# Mutating a nanobody against a cupin domain protein

A proline set in a β-strand is the most distinctive residue of this site, since its ring offers a nonpolar bump where a strand would normally offer a backbone NH. It belongs to the target, the (S)-ureidoglycine aminohydrolase cupin domain-containing protein from Candidatus Methylacidithermus pantelleriae. No binding measurements went into this account; every structure and outcome was predicted.

Target sequence: MYLRPREREKALKREVHLGFFFPPKEKSRYGIPMSKGVAMKIQVQSHPPKEKLEALQVDQWPIWTKEPSRFPWHYDSSETCYILEGEALVTPLGANESVRIREGDLVHFPAGLSCHWEVVRPIRKRYRLGASPAQEP

Starting nanobody (114 residues): QVQLVESGGGLVQAGGSLRLSCAASGSISSFNMVGWYRQAPGKQRELVAAIDSDGTTYYADSVKGRFTLSRDNAKNTVYLQMNSLKPEDTAVYYCNVASRPRYWGQGTQVTVSS

Folding the sequences together gives this model.
Amino acid sequence: MYLRPREREKALKREVHLGFFFPPKEKSRYGIPMSKGVAMKIQVQSHPPKEKLEALQVDQWPIWTKEPSRFPWHYDSSETCYILEGEALVTPLGANESVRIREGDLVHFPAGLSCHWEVVRPIRKRYRLGASPAQEP
Amino acid sequence: QVQLVESGGGLVQAGGSLRLSCAASGSISSFNMVGWYRQAPGKQRELVAAIDSDGTTYYADSVKGRFTLSRDNAKNTVYLQMNSLKPEDTAVYYCNVASRPRYWGQGTQVTVSS
């Protein structure tokens, strides 16, 4: 279970710099079928270029830590995070396969996702809450 | 304001059954995902089971096949049916809304005697 600072969300809306968060047609890292109207999958980019991290201003995002544990989570809003340390397995509820996230991964959790987290090694991550690209009128 | 209320705990013999309830009192903005945890004396709180708004469930290995979650969305209530109880299931059981804002209940004691 983790807590996030809530008051820092508006300064981090840089969706144009997060190209891999548009619904990709080629890949799914979990067993949930891709929806045509909404991307409901966890997206992972391992070791993104430093230029991308700088453009996103990841070093200004709040830090969250968690010791090894298991907890459920529902994403009412999307979250993008960069894993500084550790390892977790995140399994969308009902899915057959987990998504592994670990040091060096830039990860996007879509709004509406329900999942189970297992922190395998203590996690340190930088994170930003954001609106999904699919929320426009 | 909003409280989660656990009920249904008690003392039961090994092999017996109990049904726990988790209900929201007051106005709650989200009841999309509810987790059940337990904490035995001297141990860390551990996740037991979870259920989302669609009724999809997760169970810890230690309780699979013995515990069953269900929900009544009209009442904002989740039920944990616990069968084939063992002494090692003895703990305080807590429910929790697993999203923002986070709500915890006060807990209900389950004691399983030999």
């Amino acid at each position: 279970m983790y807590l996030r600072p809530r008051e820092r969300e508006k300064a981090l809306k840089r969706e144009v710099h997060l190209g891999f968060f548009f619904p990709p047609k080629e890949k799914s890292r979990y067993g949930i079928p891709m929806s045509k109207g909404v991307a409901m999958k966890i997206q992972v980019q391992s070791h993104p270029p430093k230029e991308k991290l700088e453009a996103l201003q990841v070093d200004q995002w709040p830090i969250w830590t968690k010791e090894p544990s298991r907890f459920p989570w529902h994403y009412d809003s999307s979250e993008t995070c960069y894993i500084l340390e550790g390892e977790a397995l995140v399994t969308p509820l009902g899915a057959n396969e987990s998504v592994r996230i670990r040091e060096g991964d830039l990860v996007h959790f879509p709004a509406g996702l329900s999942c189970h987290w297992e922190v395998v090694r203590p996690i340190r991550k930088r994170y930003r809450l954001g609106a999904s690209p699919a929320q426009e009128p | 304001q909003v409280q989660l209320v656990e009920s249904g705990g008690g003392l039961v013999q090994a092999g017996g059954s109990l049904r726990l309830s988790c209900a929201a009192s007051g106005s709650i903005s989200s009841f999309n995902m509810v987790g059940w945890y337990r904490q035995a004396p001297g141990k860390q709180r551990e996740l037991v089971a979870a259920i989302d708004s669609d009724g999809t469930t997760y169970y810890a290995d230690s309780v699979k096949g013995r515990f069953t979650l269900s929900r009544d969305n009209a009442k904002n209530t989740v039920y944990l049916q616990m069968n084939s109880l063992k002494p090692e299931d003895t703990a305080v059981y807590y429910c929790n809304v697993a999203s923002r804002p986070r709500y915890w209940g006060q807990g209900t004691q389950v004691t399983v005697s030999s």

Numbering runs sequentially along each chain and follows no antibody scheme. The proline is target Pro72, in a strand stretch running from Arg70 to His74. Target Ser114 and His116 are also strand residues, while Asp76, Leu93 and Gly94 lie in loops. A script chose the mutations, and each was made on the working design, meaning the best one up to that point.

## Step 1: Tyr58Ser

Carrying Tyr58Ser, the nanobody was predicted to bind less readily. In CDR2, Tyr58 had hydrogen-bonded to target Arg70 and His116 and rested against His116. Serine kept only the hydrogen bond to His116, and binder framework residue Leu47 also lost contact with target Arg70 and Phe71. The ring probably helped seat this edge of the interface, which a hydroxyl alone could not do. Tyrosine stayed.

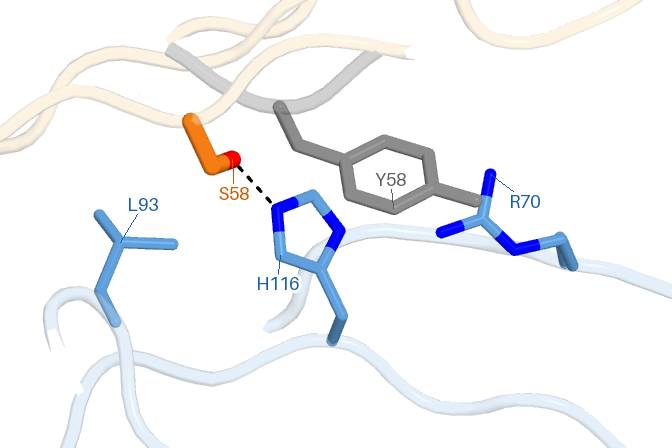
Tyr58Ser near target Arg70, Leu93 and His116, with the old side chain gray, the new one orange and target residues blue. Only one of the repeated predictions is pictured each time, with dashes for its possible hydrogen bonds; the text follows the consensus of the predictions, so the two can differ.

## Step 2: Ser99Phe

With Ser99Phe, the nanobody ranked far below the working design as a predicted binder. Ser99 in CDR3 had lain against target His74. Phenylalanine can stack with histidine, but this variant gave no reliable complex, so there were no new contacts to read. My guess is that the ring needed more room than the serine had occupied.

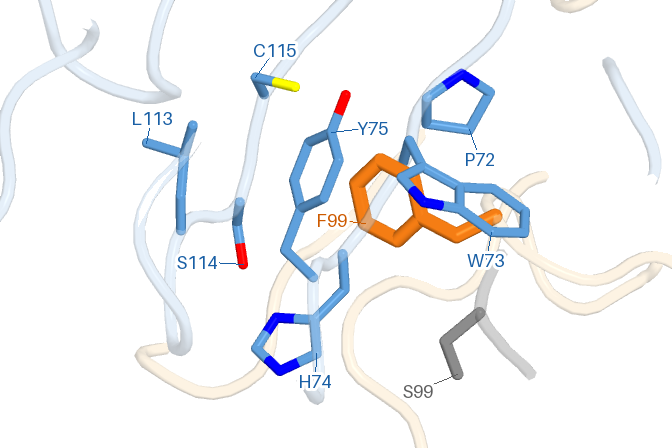
Ser99Phe overlaid on the earlier pose, near target Trp73, His74 and Tyr75.

## Step 3: Asn32Gly

Asn32Gly greatly weakened predicted binding. Asn32 in CDR1 had touched target His74 and hydrogen-bonded to both it and Asp76, a job that suits an amide able to donate and accept. The glycine variant could not be placed with confidence. Losing those polar interactions was the likely cause, though a floppier loop may have contributed.

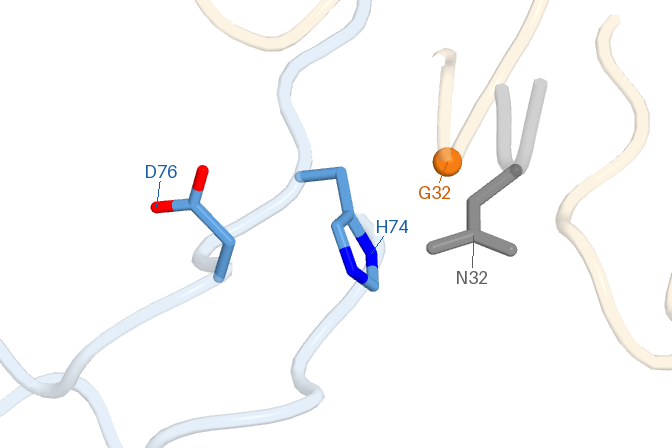
Asn32Gly beside target His74 and Asp76.

## Step 4: Ala98Met

Against the working design, Ala98Met was predicted to make a much poorer binder. Ala98 in CDR3 had touched target Pro72 while forming a backbone-to-backbone hydrogen bond with His74. Such a bond holds the chains close together, which probably left little space for methionine. No trustworthy pose emerged, and alanine was retained.

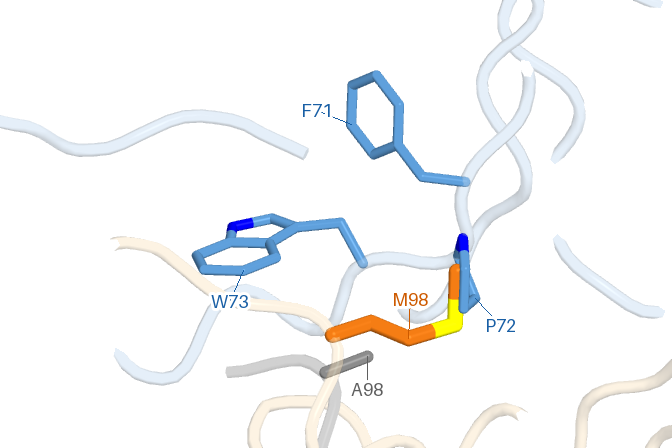
Ala98Met superimposed on the earlier pose, with target Phe71, Pro72 and Trp73.

## Step 5: Ala50Trp

With Ala50Trp in place, the nanobody was expected to bind far less readily. The methyl group of Ala50, in CDR2, had sat against target Pro72. Tryptophan often pairs well with proline, yet the variant found no convincing position on the target. A gap suited to a methyl group presumably could not take an indole.

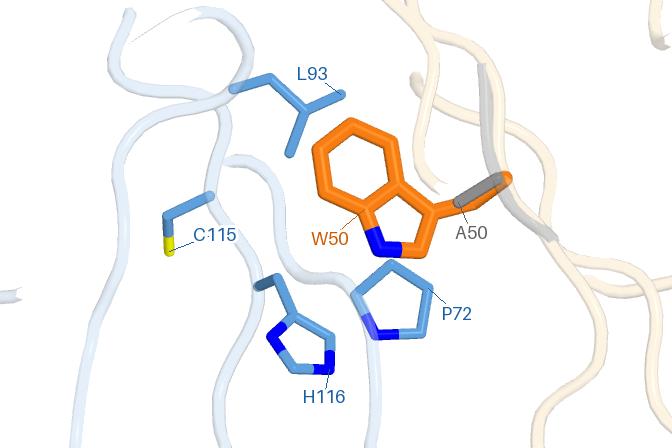
Ala50Trp laid over the earlier pose, near target Pro72, Leu93, Cys115 and His116.

## Step 6: Met33Leu

Met33Leu put the nanobody above the working design in predicted binding. Met33 in CDR1 had contacted target Pro72, His74, Leu93 and Ser114. Leucine gave up Leu93, kept the others and picked up Trp73. A shorter, branched hydrophobe seemed to fit the strand surface better, perhaps with less flexibility to lose on binding. This variant became the working design.

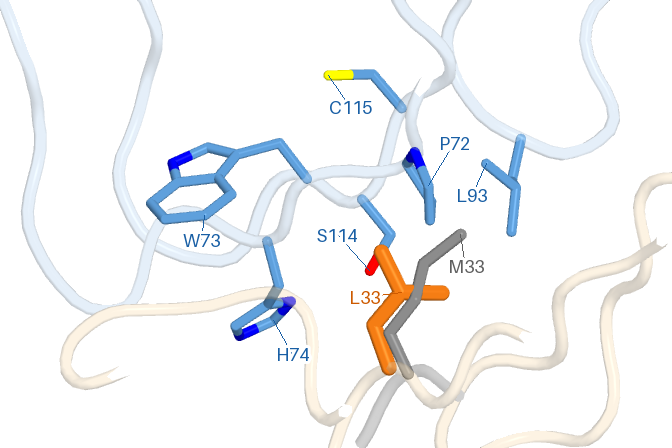
Met33Leu among target Pro72, Trp73, His74, Leu93 and Ser114.

## Step 7: Tyr58Asn

Tyr58Asn sharply weakened computed binding. In the Leu33 design, binder Tyr58 no longer bonded to target Arg70, but it still lay against His116 and hydrogen-bonded to it. Asparagine produced no dependable complex. Like serine, it could offer hydrogen bonds but no aromatic surface, which again suggested that the ring mattered. The contacts did not explain why it fared worse than serine had.

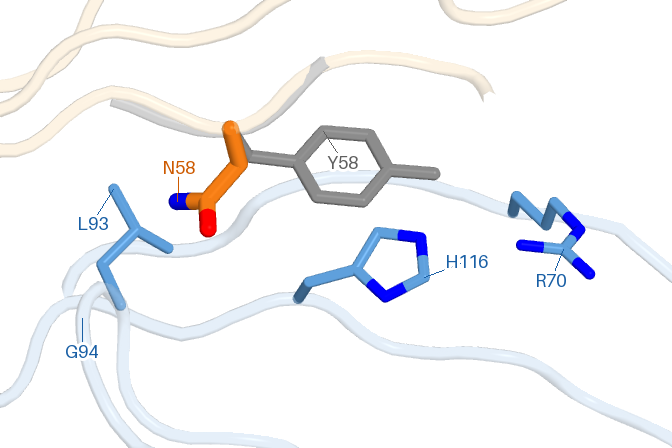
Tyr58Asn overlaid on the earlier pose, near target Arg70, Leu93, Gly94 and His116.

## Step 8: Ser30Gly

Compared with the working design, Ser30Gly was predicted to leave binding about the same. By this stage Ser30 in CDR1 formed a hydrogen bond to target Asp76, whereas glycine made no persistent contact. That bond was apparently dispensable, perhaps because water could satisfy the aspartate equally well. With no gain, serine stayed.

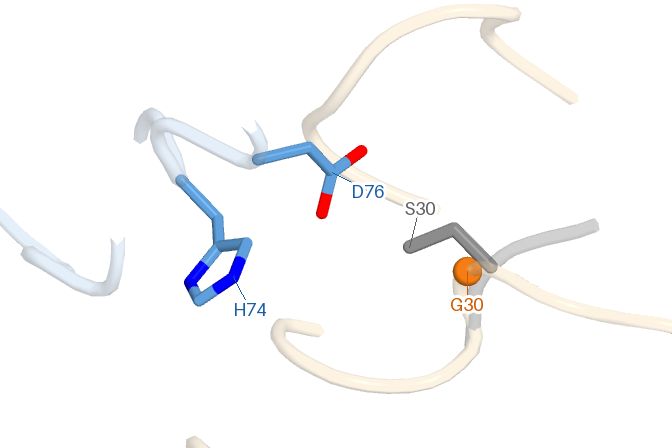
Ser30Gly near target His74 and Asp76.

## Step 9: Asp52Trp

Bearing Asp52Trp, the nanobody was predicted to engage the target much less readily. Asp52 in CDR2 had nestled against target Leu93 and Ser114. A hydrophobic ring might seem a better neighbor for leucine, but the variant had no credible pose. Crowding was a plausible cause, although the mutation also removed a negative charge.

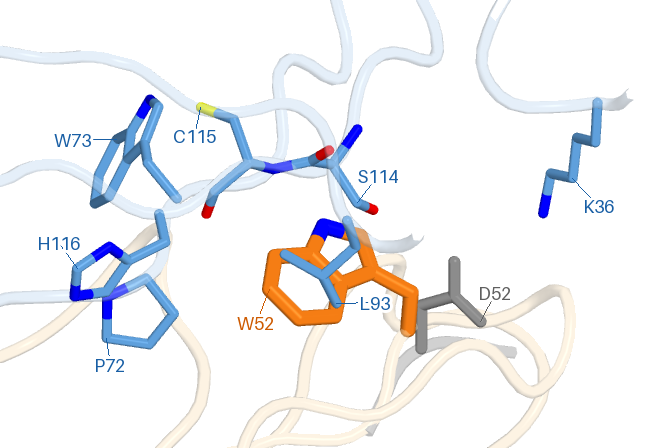
Asp52Trp placed on the earlier pose, near target Leu93, Ser114 and His116.

## Step 10: Ser30Leu

With Ser30Leu, predicted binding fell far below that of the working design. Leucine could not make binder Ser30's hydrogen bond to target Asp76, and the complex became uncertain. Glycine had lost that bond without harm, so the likelier problem was what leucine added: a bulky, greasy group beside a carboxylate.

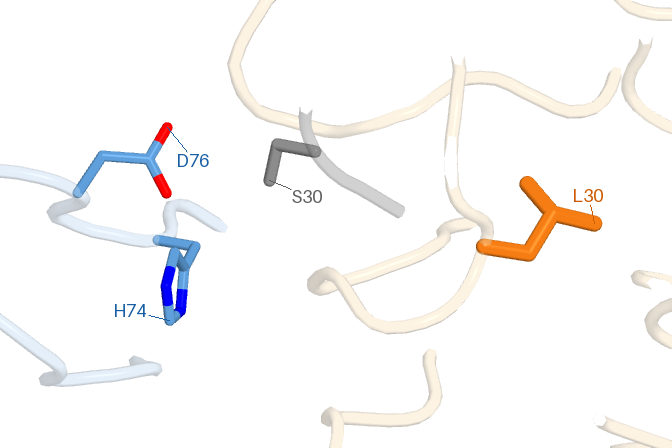
Ser30Leu superimposed on the earlier pose, with target His74 and Asp76.

## Step 11: Thr56Arg

Thr56Arg strengthened predicted binding. Thr56 in CDR2 had touched target Leu93, and arginine kept that contact while extending to Gly94. No salt bridge appeared, so I would tentatively credit the long side chain lying along the target loop more than its charge. Arg56 joined Leu33 in the working design.

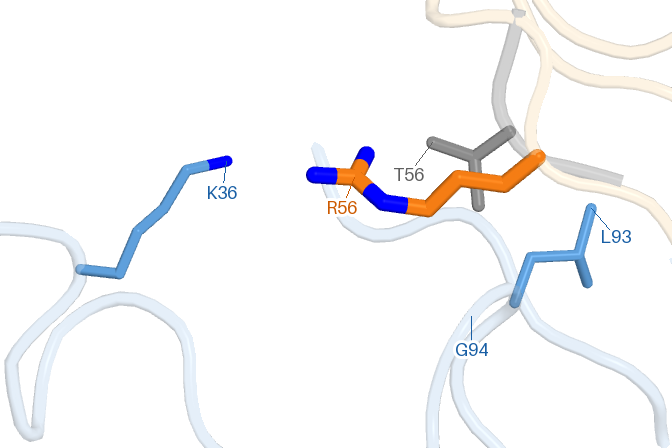
Thr56Arg near target Lys36, Leu93 and Gly94.

## Step 12: Tyr58Asn with Arg56 present

Against the updated working design, Tyr58Asn was again predicted to give a far poorer binder. Binder Tyr58 had still been resting on target His116 and hydrogen-bonding to it, and asparagine again left the pose unresolved. Whatever Arg56 added nearby did not appear to compensate for the missing ring.

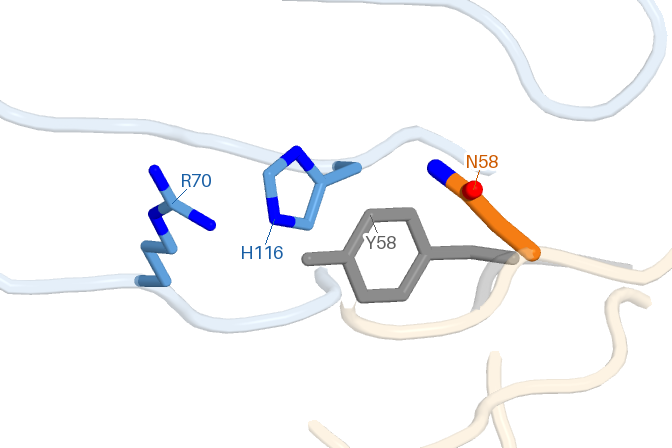
Tyr58Asn laid over the earlier pose, with target Arg70 and His116.

## Step 13: Arg56Gly

Carrying Arg56Gly, the nanobody was expected to bind far less readily. The mutation removed the CDR2 side chain covering target Leu93 and Gly94, and no reliable complex remained. Since threonine had also supported a pose, positive charge did not seem essential. Some side chain against Leu93 probably was, though glycine may also have loosened CDR2.

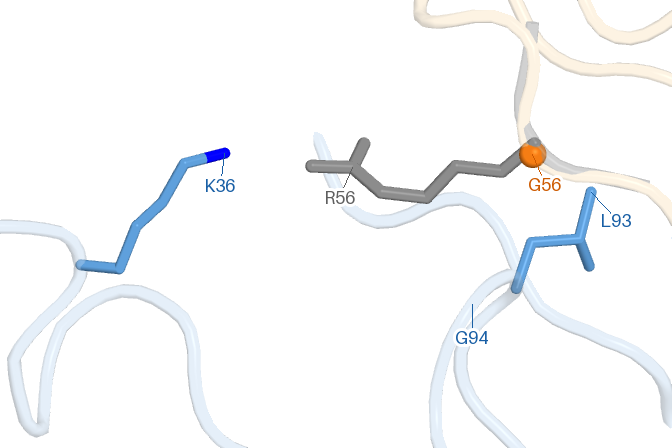
Arg56Gly overlaid on the earlier pose, near target Lys36, Leu93 and Gly94.

## Step 14: Arg102Gln

With Arg102Gln, the nanobody ranked above the working design as a predicted binder. This CDR3 position lay against target Trp73 both before and after, so the contacts did not explain the gain. Arginine can make a cation–π interaction with tryptophan, but the shorter, neutral glutamine suggested that none was needed here. Gln102 was carried forward with Leu33 and Arg56.

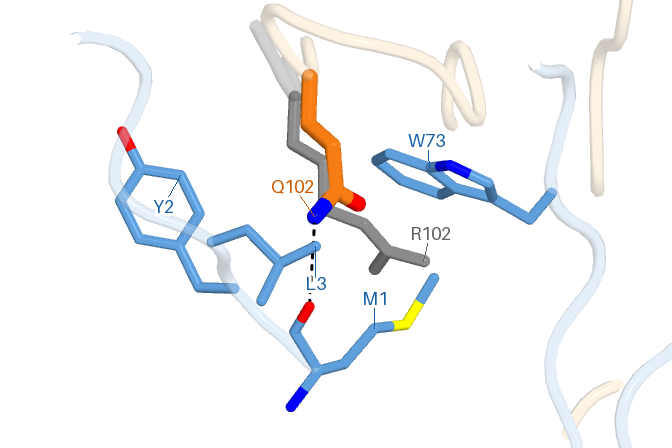
Arg102Gln with the old binder laid onto the new pose, near target Met1, Tyr2, Leu3 and Trp73.

## Step 15: Leu33Trp

Leu33Trp severely weakened modelled binding. Binder Leu33 had fitted among target Pro72, Trp73, His74 and Ser114, and the tryptophan variant could not be positioned reliably. Methionine and leucine had both been accommodated, so the space appeared to suit a medium aliphatic side chain and to be overfilled by a rigid double ring.

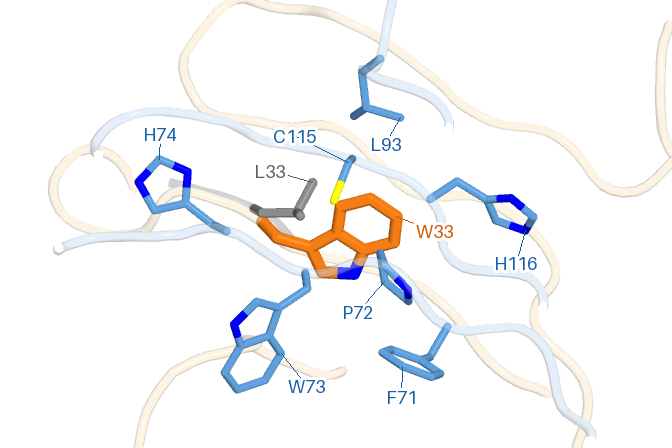
Leu33Trp placed on the earlier pose, near target Pro72, Trp73, His74 and Leu93.

## Step 16: Asp52Arg

Relative to the working design, Asp52Arg was predicted to be a much poorer binder. It replaced the short acid against target Leu93 and Ser114 with a long, positive side chain, and no convincing pose resulted. Although arginine had suited binder position 56, also beside Leu93, there was probably less room here. The charge reversal could have hurt too.

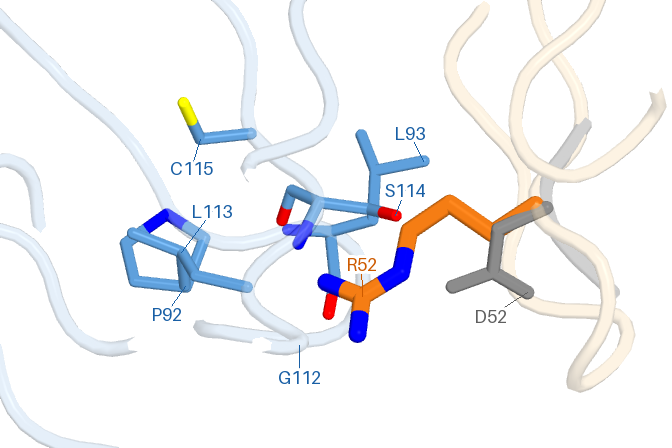
Asp52Arg superimposed on the earlier pose, near target Pro92, Leu93, Leu113 and Ser114.

## Step 17: Asp52Tyr

With Asp52Tyr, the nanobody was predicted to bind far less readily. Binder Asp52's contacts with target Leu93 and Ser114 again gave way to an uncertain complex. Tryptophan, arginine and tyrosine all added bulk and all removed the carboxylate. A size limit was the simplest reading, but a need for the acid could not be excluded.

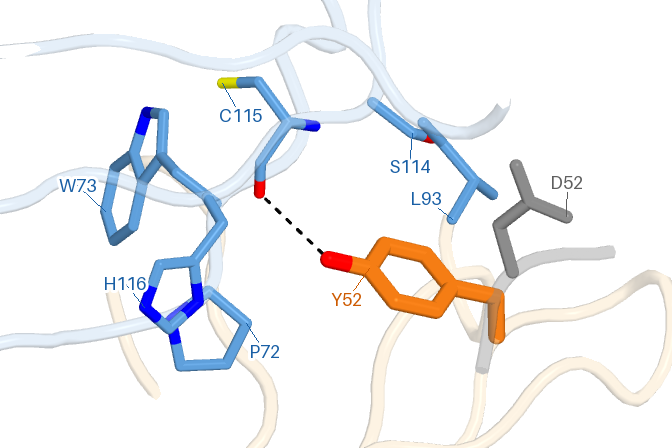
Asp52Tyr near target Pro72, Leu93, Ser114 and His116.

## Step 18: Ala98Val

Ala98Val left the nanobody far below the working design in predicted binding. Binder Ala98 had still been touching target Pro72 and pairing with the His74 backbone, while the valine variant gave no dependable pose. Valine normally suits strand-like pairing, so its branched side chain probably held the backbones apart. Together with the methionine result, this pointed to a very tight fit.

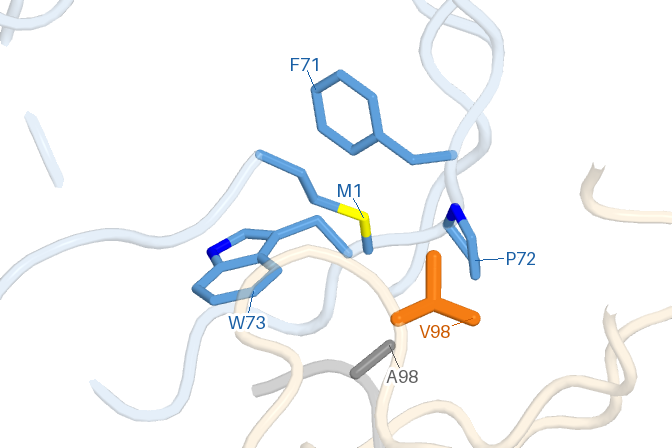
Ala98Val overlaid on the earlier pose, near target Phe71, Pro72 and Trp73.

## The resulting nanobody

The best design combined Met33Leu, Thr56Arg and Arg102Gln. It was predicted to bind far better than the starting nanobody, with a confidently modelled interface. In that model, binder Arg56 kept its contact with target Leu93 but not Gly94, so the Gly94 contact deserves caution. Binder Arg100 also touched target Leu129.

Final sequence: QVQLVESGGGLVQAGGSLRLSCAASGSISSFNLVGWYRQAPGKQRELVAAIDSDGRTYYADSVKGRFTLSRDNAKNTVYLQMNSLKPEDTAVYYCNVASRPQYWGQGTQVTVSS

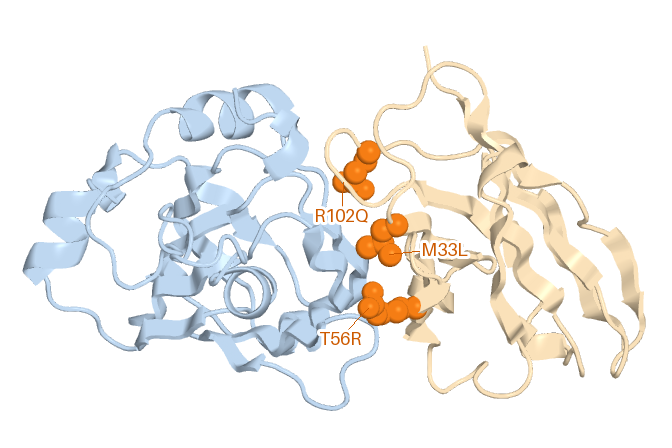
The whole final complex, with the target pale blue, the binder pale orange and side chains that differ from the start shown as orange spheres.

## What this target wants from a binder

The predictions favored a close fit along the target strand from Pro72 to His74. That meant small binder residues at Ala50, Ala98 and Ser99, with position 98 pairing to the His74 backbone, and a medium hydrophobe at 33, where leucine beat methionine. Binder Leu47 covered target Arg70 through Pro72, but its importance was never tested.

Around that core, they favored binder Asn32 for hydrogen bonds to target His74 and Asp76, and the Tyr58 ring against His116. Target Leu93 was best served by the short Asp52 and the longer Arg56, and Trp73 by neutral Gln102. Binder position 30 accepted serine or glycine.

The changes to avoid, according to these predictions, were added bulk at binder positions 30, 50, 52, 98 and 99, tryptophan at 33, glycine at 32 or 56, and small polar replacements for Tyr58.